Start with a tryptophan. It sits on an exposed strand of the target, a broad, flat ring with basic residues for neighbors, and any binder that settles here has to decide what to lay against it. The target is a putative long-chain-fatty-acid–CoA ligase from Pasteurellaceae, possibly just one domain of it. The binder is a 64-residue miniprotein.

Every structure and every verdict here is a model's computed opinion, not a laboratory measurement. Whether any of these designs really binds is unknown.

Target: MKIKNRVNMNLDLHFVHRIQQQTKTRTNMTALRYKEHGLWRDISWKNFQEQLNQFSRALLAHNIDVQDKIAIFAHNMERWTIADIAILQIRAITVPIYATNTAQQAEFILNHADVKILFVGDQEQYDQALEIAHHCPRLQKIVAMKSTIQLQQDPLSYSWESFIKTGSNAQQDELTQRLNQKQL
Starting design: MDDRNPTVTVTEEDDGAVVTHFEFPDGSELLILWYPDDGDFAVATAVDPAGHPAIRPVRVERAR

The predicted pose of the binder on its target:
Amino acid sequence: MKIKNRVNMNLDLHFVHRIQQQTKTRTNMTALRYKEHGLWRDISWKNFQEQLNQFSRALLAHNIDVQDKIAIFAHNMERWTIADIAILQIRAITVPIYATNTAQQAEFILNHADVKILFVGDQEQYDQALEIAHHCPRLQKIVAMKSTIQLQQDPLSYSWESFIKTGSNAQQDELTQRLNQKQL
Amino acid sequence: MDDRNPTVTVTEEDDGAVVTHFEFPDGSELLILWYPDDGDFAVATAVDPAGHPAIRPVRVERAR
Repeated sequence: MKIKNRVNMNLDLHFVHRIQQQTKTRTNMTALRYKEHGLWRDISWKNFQEQLNQFSRALLAHNIDVQDKIAIFAHNMERWTIADIAILQIRAITVPIYATNTAQQAEFILNHADVKILFVGDQEQYDQALEIAHHCPRLQKIVAMKSTIQLQQDPLSYSWESFIKTGSNAQQDELTQRLNQKQL
Repeated sequence: MDDRNPTVTVTEEDDGAVVTHFEFPDGSELLILWYPDDGDFAVATAVDPAGHPAIRPVRVERAR
């Protein structure tokens, strides 16, 4: 077996459509394993697609349009890939910010790309995001990607779980329309 | 830097998946779950030495 893929690949629509196809043909079979608390856990194709769609519907509930920019300011983590695929499913654009970037570098990127939603991976990234938020007039939401992040009482701040819950079946028709678009 | 070869385990699952698990000397890991009958698509999980996982859709092919 050879792997044709790069370690830091950009996702494309081929992978979005391939995941949908696998979910139809292998619904309850294992799609991937991820490590949680030192143990490998199986995730079915059905569960994987459901997590992606829940996220995509939440994005749509926040009025994310085609070509809108969503930033991820985090180290590698499983929720990075979930978010990145879900952003692509609705034809939005992921803007990666390295976890080691400074608050000022993050601010520049957020403003240059007119980012609407920022996902933060750890407490340090959350604290930096709050520090710069007043200088980012297009930024509408800061979403914590880990439950260990202590949120401030701040109107921009969401936990992962509270963000996911903002979406419902009300967004499903729009999600289906975005998924069926011919190209990004 | 330890440049020894990784430990590689290949398991065929009852449902037809082939699981290849790489364990590197630095503590990082790569696990690829592939259904050969579905062609060149698989989903991999990479774990860095600090234990941070990442999910990666990948392309795979049979070795010549």

The tryptophan is the target's Trp40. In the starting model, the binder's His21, Glu29, Leu31, Thr45 and Val47 surround it. Nearby, binder Glu13 and Glu29 pair with target Arg33 and Lys35. At one end, binder Asp38 and Phe41 meet a target helix carrying Phe15, Arg18 and Gln22. At the other, the binder's last strand runs beside the target's Lys2 and Lys4. Each trial changes the current lead, which for now is this starting design.

Trial 1 combines L30V and R62I, on strand 3 and near the C-terminus, with Y35V in a loop. The set is predicted to destabilize the complex, so the lead stands. Tyr35 packs against the target's Arg26, Met29 and Thr30, and its side chain hydrogen-bonds to the backbone of Thr30. Val35 keeps only Met29. Losing the ring and hydroxyl plausibly hurts, though the other two mutations, at positions with little target contact, share the blame.

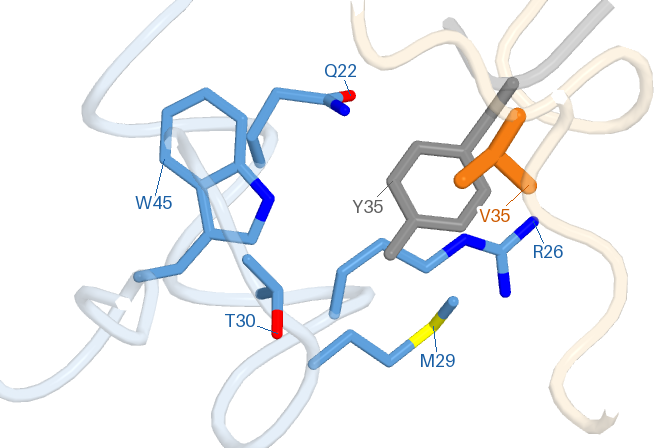
Y35V near target residues Arg26, Met29 and Thr30, with the old side chain in gray, the new one in orange and the target's residues in blue. In every panel, a dashed line is a polar contact in that particular model; the description keeps to bonds found in a majority of the models.

Trial 2 is a single mutation, T45S, on strand 4. It is predicted to be neutral, and the lead keeps its threonine. Both side chains hydrogen-bond to the backbone of the target's Arg33, but threonine packs on Trp40 while serine rests on Tyr34. The shared hydroxyl may explain why so little changes.

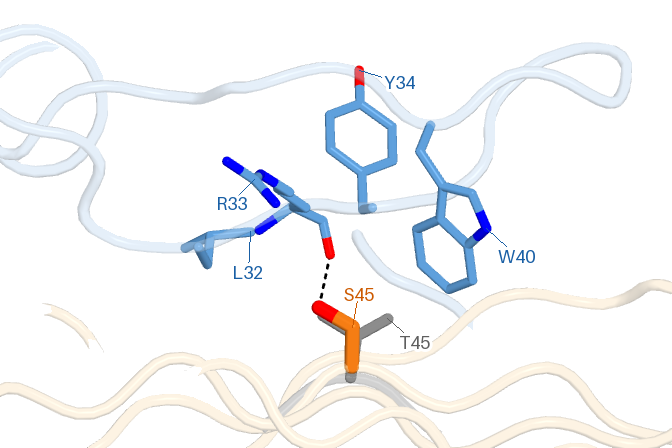
T45S beside target residues Arg33, Tyr34 and Trp40.

Trial 3 brings Y35D, D38R and V58T, the first two in the loop after strand 3, the third on strand 5. Together they are computed to be strongly unfavorable, and none is kept. In the lead, Asp38 forms a salt bridge with the target's Arg26, hydrogen-bonds to Gln22, and uses its backbone to reach Arg18. The model can't place the variant reliably, so its new contacts are unknown. Arginine facing arginines is a likely problem, but the trial can't separate it from the loss of Tyr35.

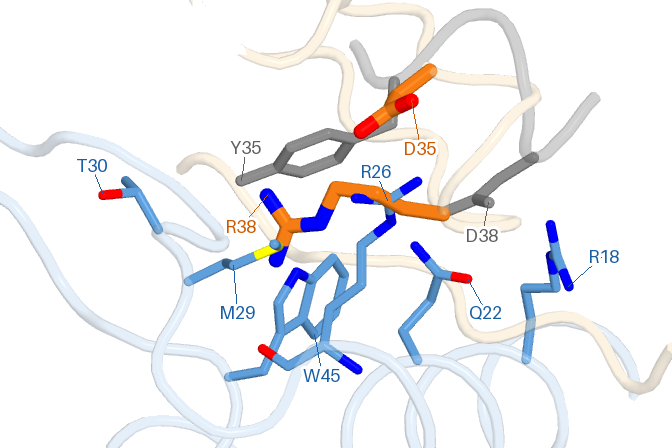
Y35D and D38R laid onto the earlier design's pose, with target residues Arg18, Gln22, Arg26 and Thr30.

Trial 4 tests the same loop aspartate with D38Y, alongside P53M and R56D on strand 5. By the score this is far inferior, and the lead is unchanged. Tyrosine has no negative charge to offer the target's Arg26, which may matter. Pro53 also has a job in the lead, a backbone hydrogen bond with the target's Met77, while Arg56 does little. Again there is no trustworthy model of the variant, so the damage can't be assigned.

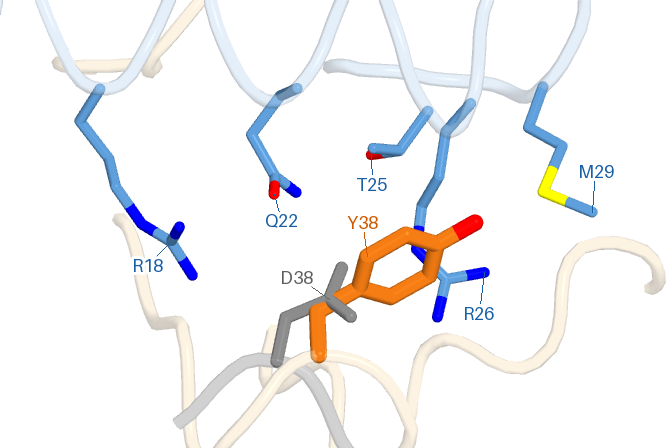
D38Y laid onto the earlier design's pose, near target residues Arg18, Gln22 and Arg26.

What about a larger ring in the loop? Trial 5 pairs Y35W with I55V on strand 5, and the pair is predicted to be deleterious; Tyr35 and Ile55 remain. Trp35 packs on the target's Arg26 and Trp45, but the hydrogen bond to Thr30's backbone is gone, as is the packing on Met29 and Thr30. Val55 keeps all of Ile55's contacts, with Leu32 and Thr81. The lost hydroxyl at position 35 is therefore a reasonable suspect, not a proven one.

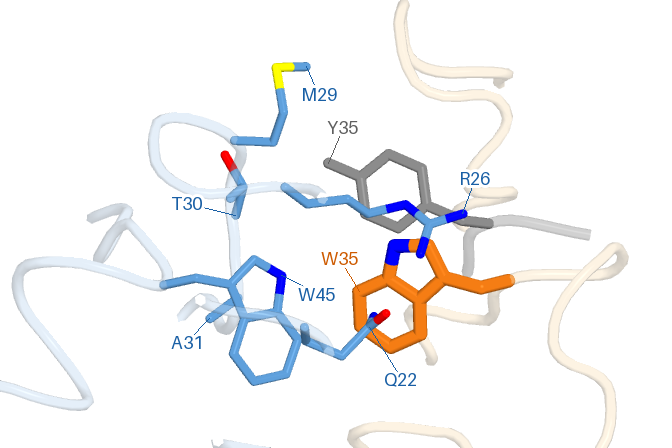
Y35W among target residues Arg26, Met29, Thr30 and Trp45.

Trial 6 joins E29R and L30F on strand 3 with D38E in the loop. The combination is predicted to destabilize the complex severely, and the lead is retained. Glu29 pairs with the target's Lys35 and lies on Trp40, so an arginine there would set like charges together. D38E keeps the charge but lengthens the side chain. With no dependable pose, we can't say how much each mutation contributes.

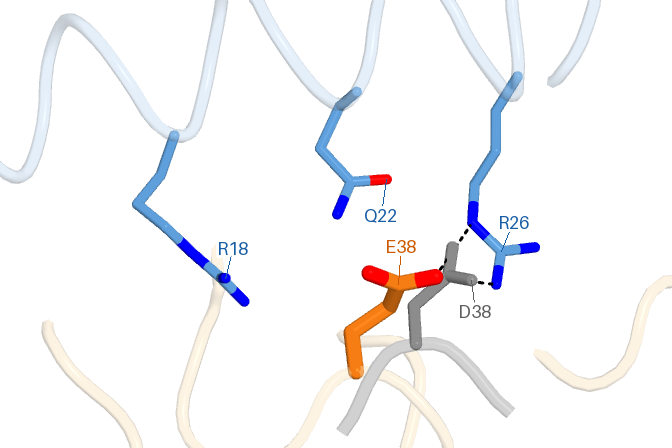
D38E with target residues Arg18, Gln22 and Arg26.

Trial 7 rewrites three neighbors on strand 3: L31F, I32Y and L33M. It is computed to be strongly unfavorable, so the original trio stays. Leu31 covers the target's Arg33 and Trp40, Ile32 touches Met1 and Ile3, and Leu33 meets Thr30. Changing the size of all three at once may upset a close fit, but the variant's placement is too uncertain to show where.

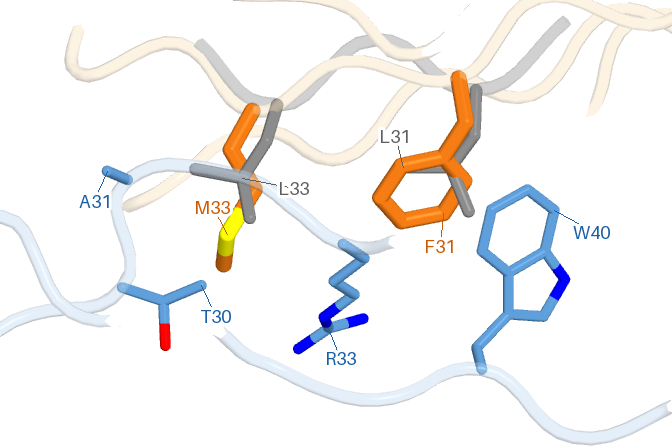
L31F and L33M near target residues Thr30, Arg33 and Trp40.

Trial 8 moves to strand 4 with F41I, plus R64Y at the C-terminus. It is inferior by the score, and neither mutation is adopted. Phe41 packs on the target's Phe15, Arg18 and Gln22; Ile41 only grazes Arg18. The smaller, non-aromatic side chain probably leaves that helix poorly covered. Arg64 had sat near Lys2, a like charge, and Tyr64 finds no lasting partner, so its share is unclear.

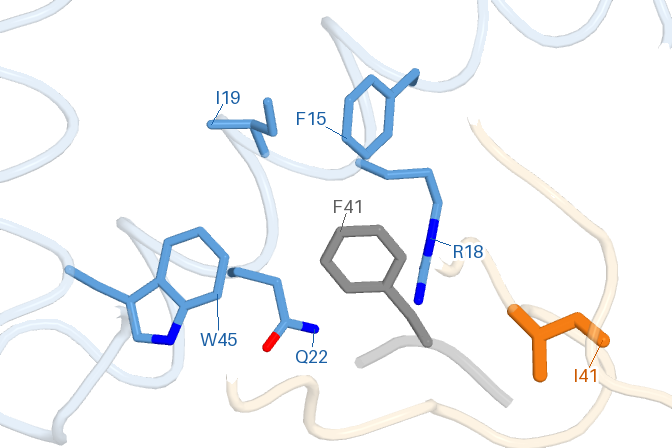
F41I facing target residues Phe15, Arg18, Ile19 and Gln22.

Trial 9 isolates the position with F41L. Alone, it is predicted to be deleterious, and phenylalanine stays. Leu41 does reach the target's Phe15, Arg18, Ile19 and Trp45, but it drops Gln22. Less bulk and no ring may be the cost, although the contact list by itself doesn't look poor.

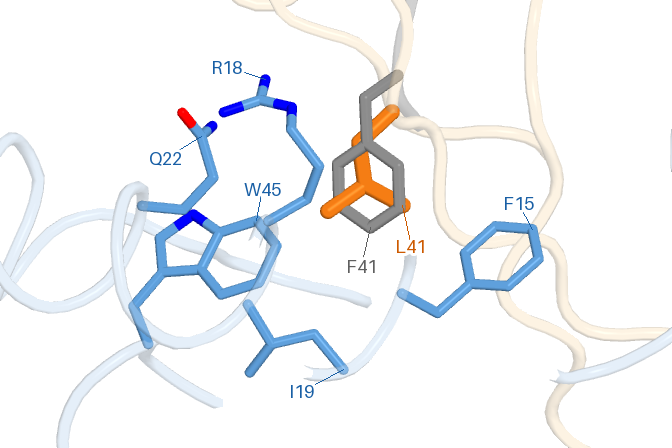
F41L with target residues Phe15, Arg18, Ile19, Gln22 and Trp45.

Trial 10 keeps the ring and adds a hydroxyl: F41Y, again alone. This too is computed to be unfavorable, leaving Phe41 in the lead. The extra polar group may sit badly beside greasy target residues such as Phe15, but the model gives no reliable view of Tyr41's contacts.

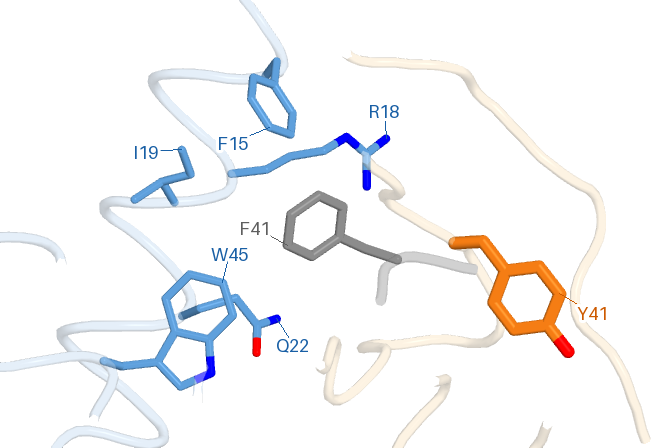
F41Y near target residues Phe15, Arg18, Ile19 and Gln22.

Trial 11 sets L30I on strand 3 beside D37L in the following loop. The pair is predicted to destabilize the complex, and the lead doesn't move. Both new side chains gain a target partner, Ile30 with Met77 and Leu37 with Gln21. Yet the whole binder shifts, losing the salt bridge from Glu13 to the target's Arg33 and the packing of His21 on Trp40. Those losses may outweigh the local gains.

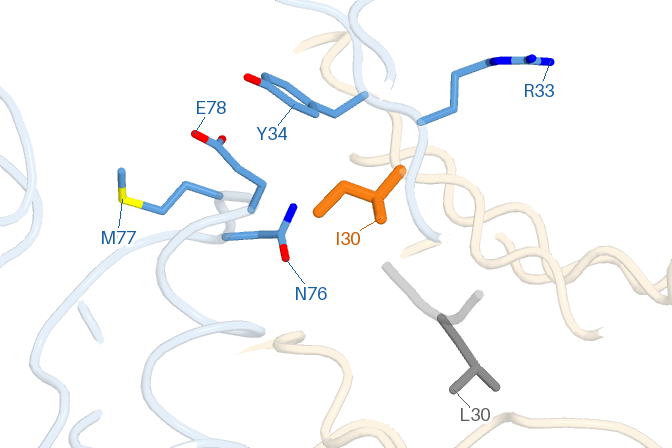
L30I near target residues Met77 and Glu78, with the old binder laid onto the new pose.

Trial 12 places two phenylalanines, T20F on strand 2 and T45F on strand 4. Together they are predicted to stabilize the complex, and both enter the current lead. Phe20 packs on the target's Ile3 where Thr20 touched Met1. Phe45 gives up the hydrogen bond to Arg33's backbone but spreads over Tyr34, Lys35, Trp40 and Glu78. More aromatic surface against the target's Trp40 region is a plausible reason, though the trial doesn't separate the two.

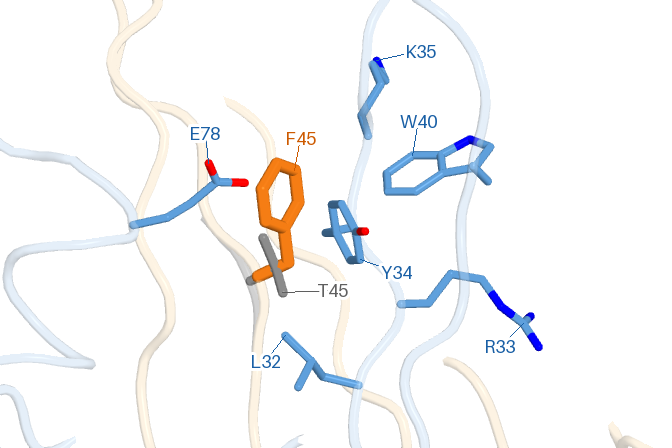
T45F over target residues Tyr34, Lys35, Trp40 and Glu78.

Trial 13 starts from that lead and tries F20W on strand 2 with E29D on strand 3. The result is far inferior by the score, and Phe20 and Glu29 stay. Surprisingly, Trp20 still packs on the target's Ile3, and Asp29 still forms the salt bridge with Lys35. The one listed loss is Phe41's packing on Ile19. These contacts don't explain so large a drop.

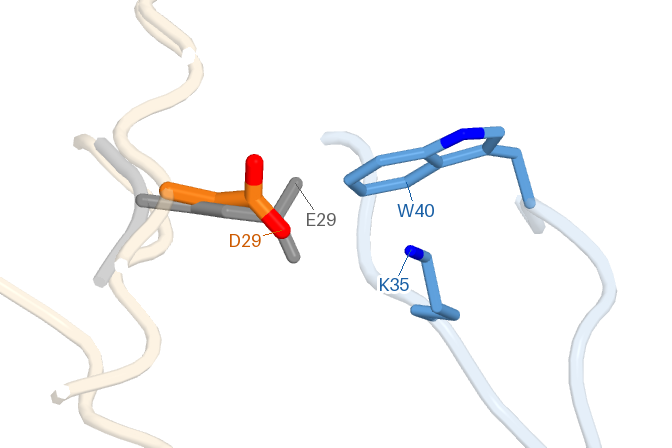
E29D beside target residues Lys35 and Trp40.

Trial 14 is V43M on strand 4, by itself. It is predicted to be beneficial, and Met43 joins the lead. Valine and methionine pack on the same target residues, Leu32, Trp45 and Phe48. The longer, flexible methionine may simply fill that greasy patch more fully.

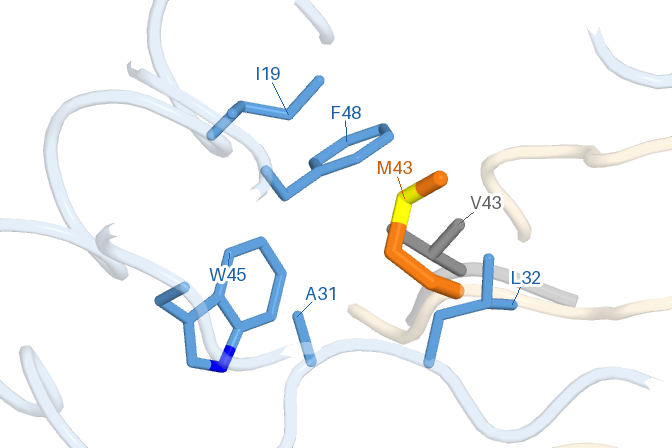
V43M among target residues Leu32, Trp45 and Phe48.

Trial 15 revisits position 41 in this new setting, with E23R on strand 2, F41L on strand 4 and P53V on strand 5. Overall it is predicted to be neutral, so the lead is left alone. Leu41 keeps the target's Phe15, Arg18, Ile19 and Trp45 but again loses Gln22. Val53 retains the backbone bond with Met77 and loses Glu78, while position 23 touches nothing before or after. Leucine may be better tolerated here, or a partner mutation may offset it.

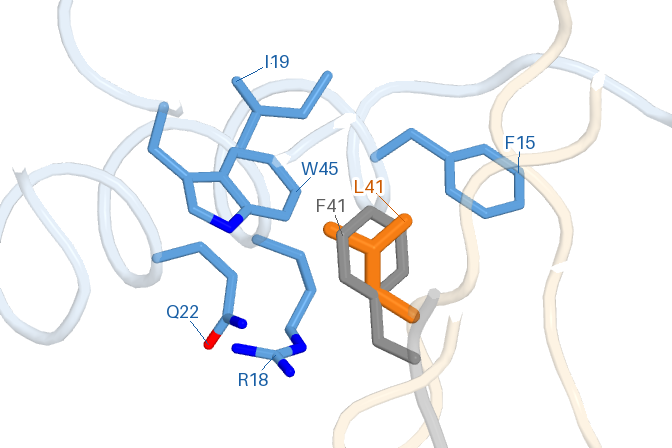
F41L in the later lead, with target residues Phe15, Arg18, Ile19, Gln22 and Trp45.

Trial 16 combines D3L near the N-terminus, E61R on strand 5 and A63R near the C-terminus. The set is computed to be favorable, and all three mutations are carried forward. Leu3 has no steady target contact, and Arg63 only brushes Met1. Glu61 had a salt bridge with the target's Arg6; Arg61 instead makes a backbone hydrogen bond with Lys2. Swapping an acid for a base beside a basic tail isn't an obvious gain, and the contacts don't account for it.

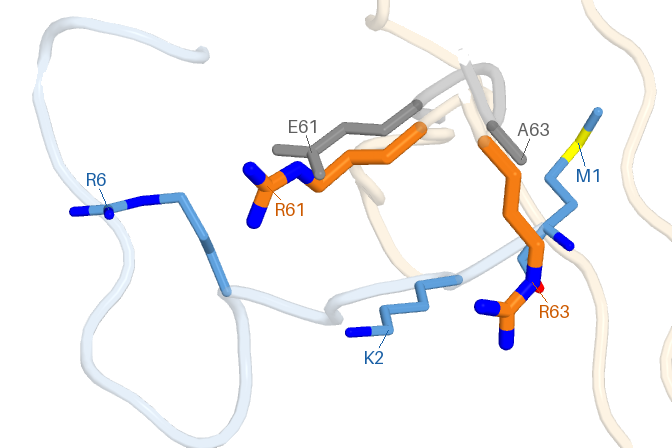
E61R and A63R near target residues Met1, Lys2 and Arg6.

The current lead is now the best design overall. It carries D3L, T20F, V43M, T45F, E61R and A63R, and is predicted to be far superior to the start.

Best design: MDLRNPTVTVTEEDDGAVVFHFEFPDGSELLILWYPDDGDFAMAFAVDPAGHPAIRPVRVRRRR

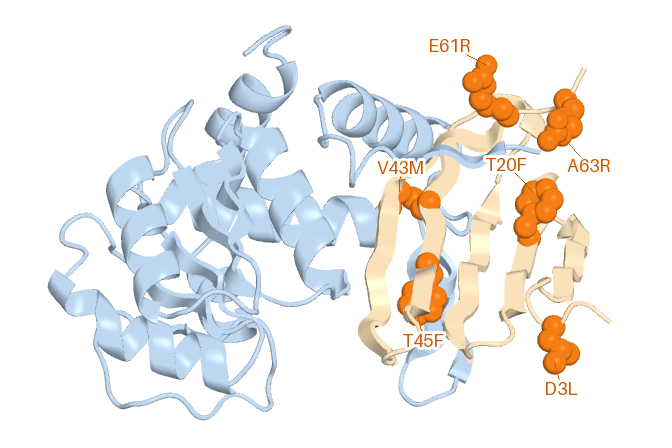
The whole final complex, with the target in pale blue, the binder in pale orange and the side chains that differ from the start as orange spheres.

So what does this target want from a binder? Around Trp40, the predictions favor broad, greasy cover: Leu31 and Phe45, with Met43 nearby on Leu32, Trp45 and Phe48. Phe45 arrived with Phe20, so they share the credit; Met43 earned its place alone.

Against the helix with Phe15 and Arg18, they favor phenylalanine at position 41. Leucine and tyrosine each did worse alone, although leucine was tolerated in a later combination. Beside it, keep Asp38 for Arg26 and Gln22, and Tyr35 for its ring and its hydrogen bond to Thr30. Every replacement at those two positions came in a losing set, always with other mutations.

Keep an acid at position 29 facing Lys35, preferably glutamate, though both of its replacements also had company. Be wary of basic side chains facing Arg26 or Lys35, and of resizing Leu31, Ile32 and Leu33 together. Along the last strand, backbone pairing with Lys2 and Lys4 persists in the best model, and there an arginine at position 61 is accepted, for reasons the contacts leave open.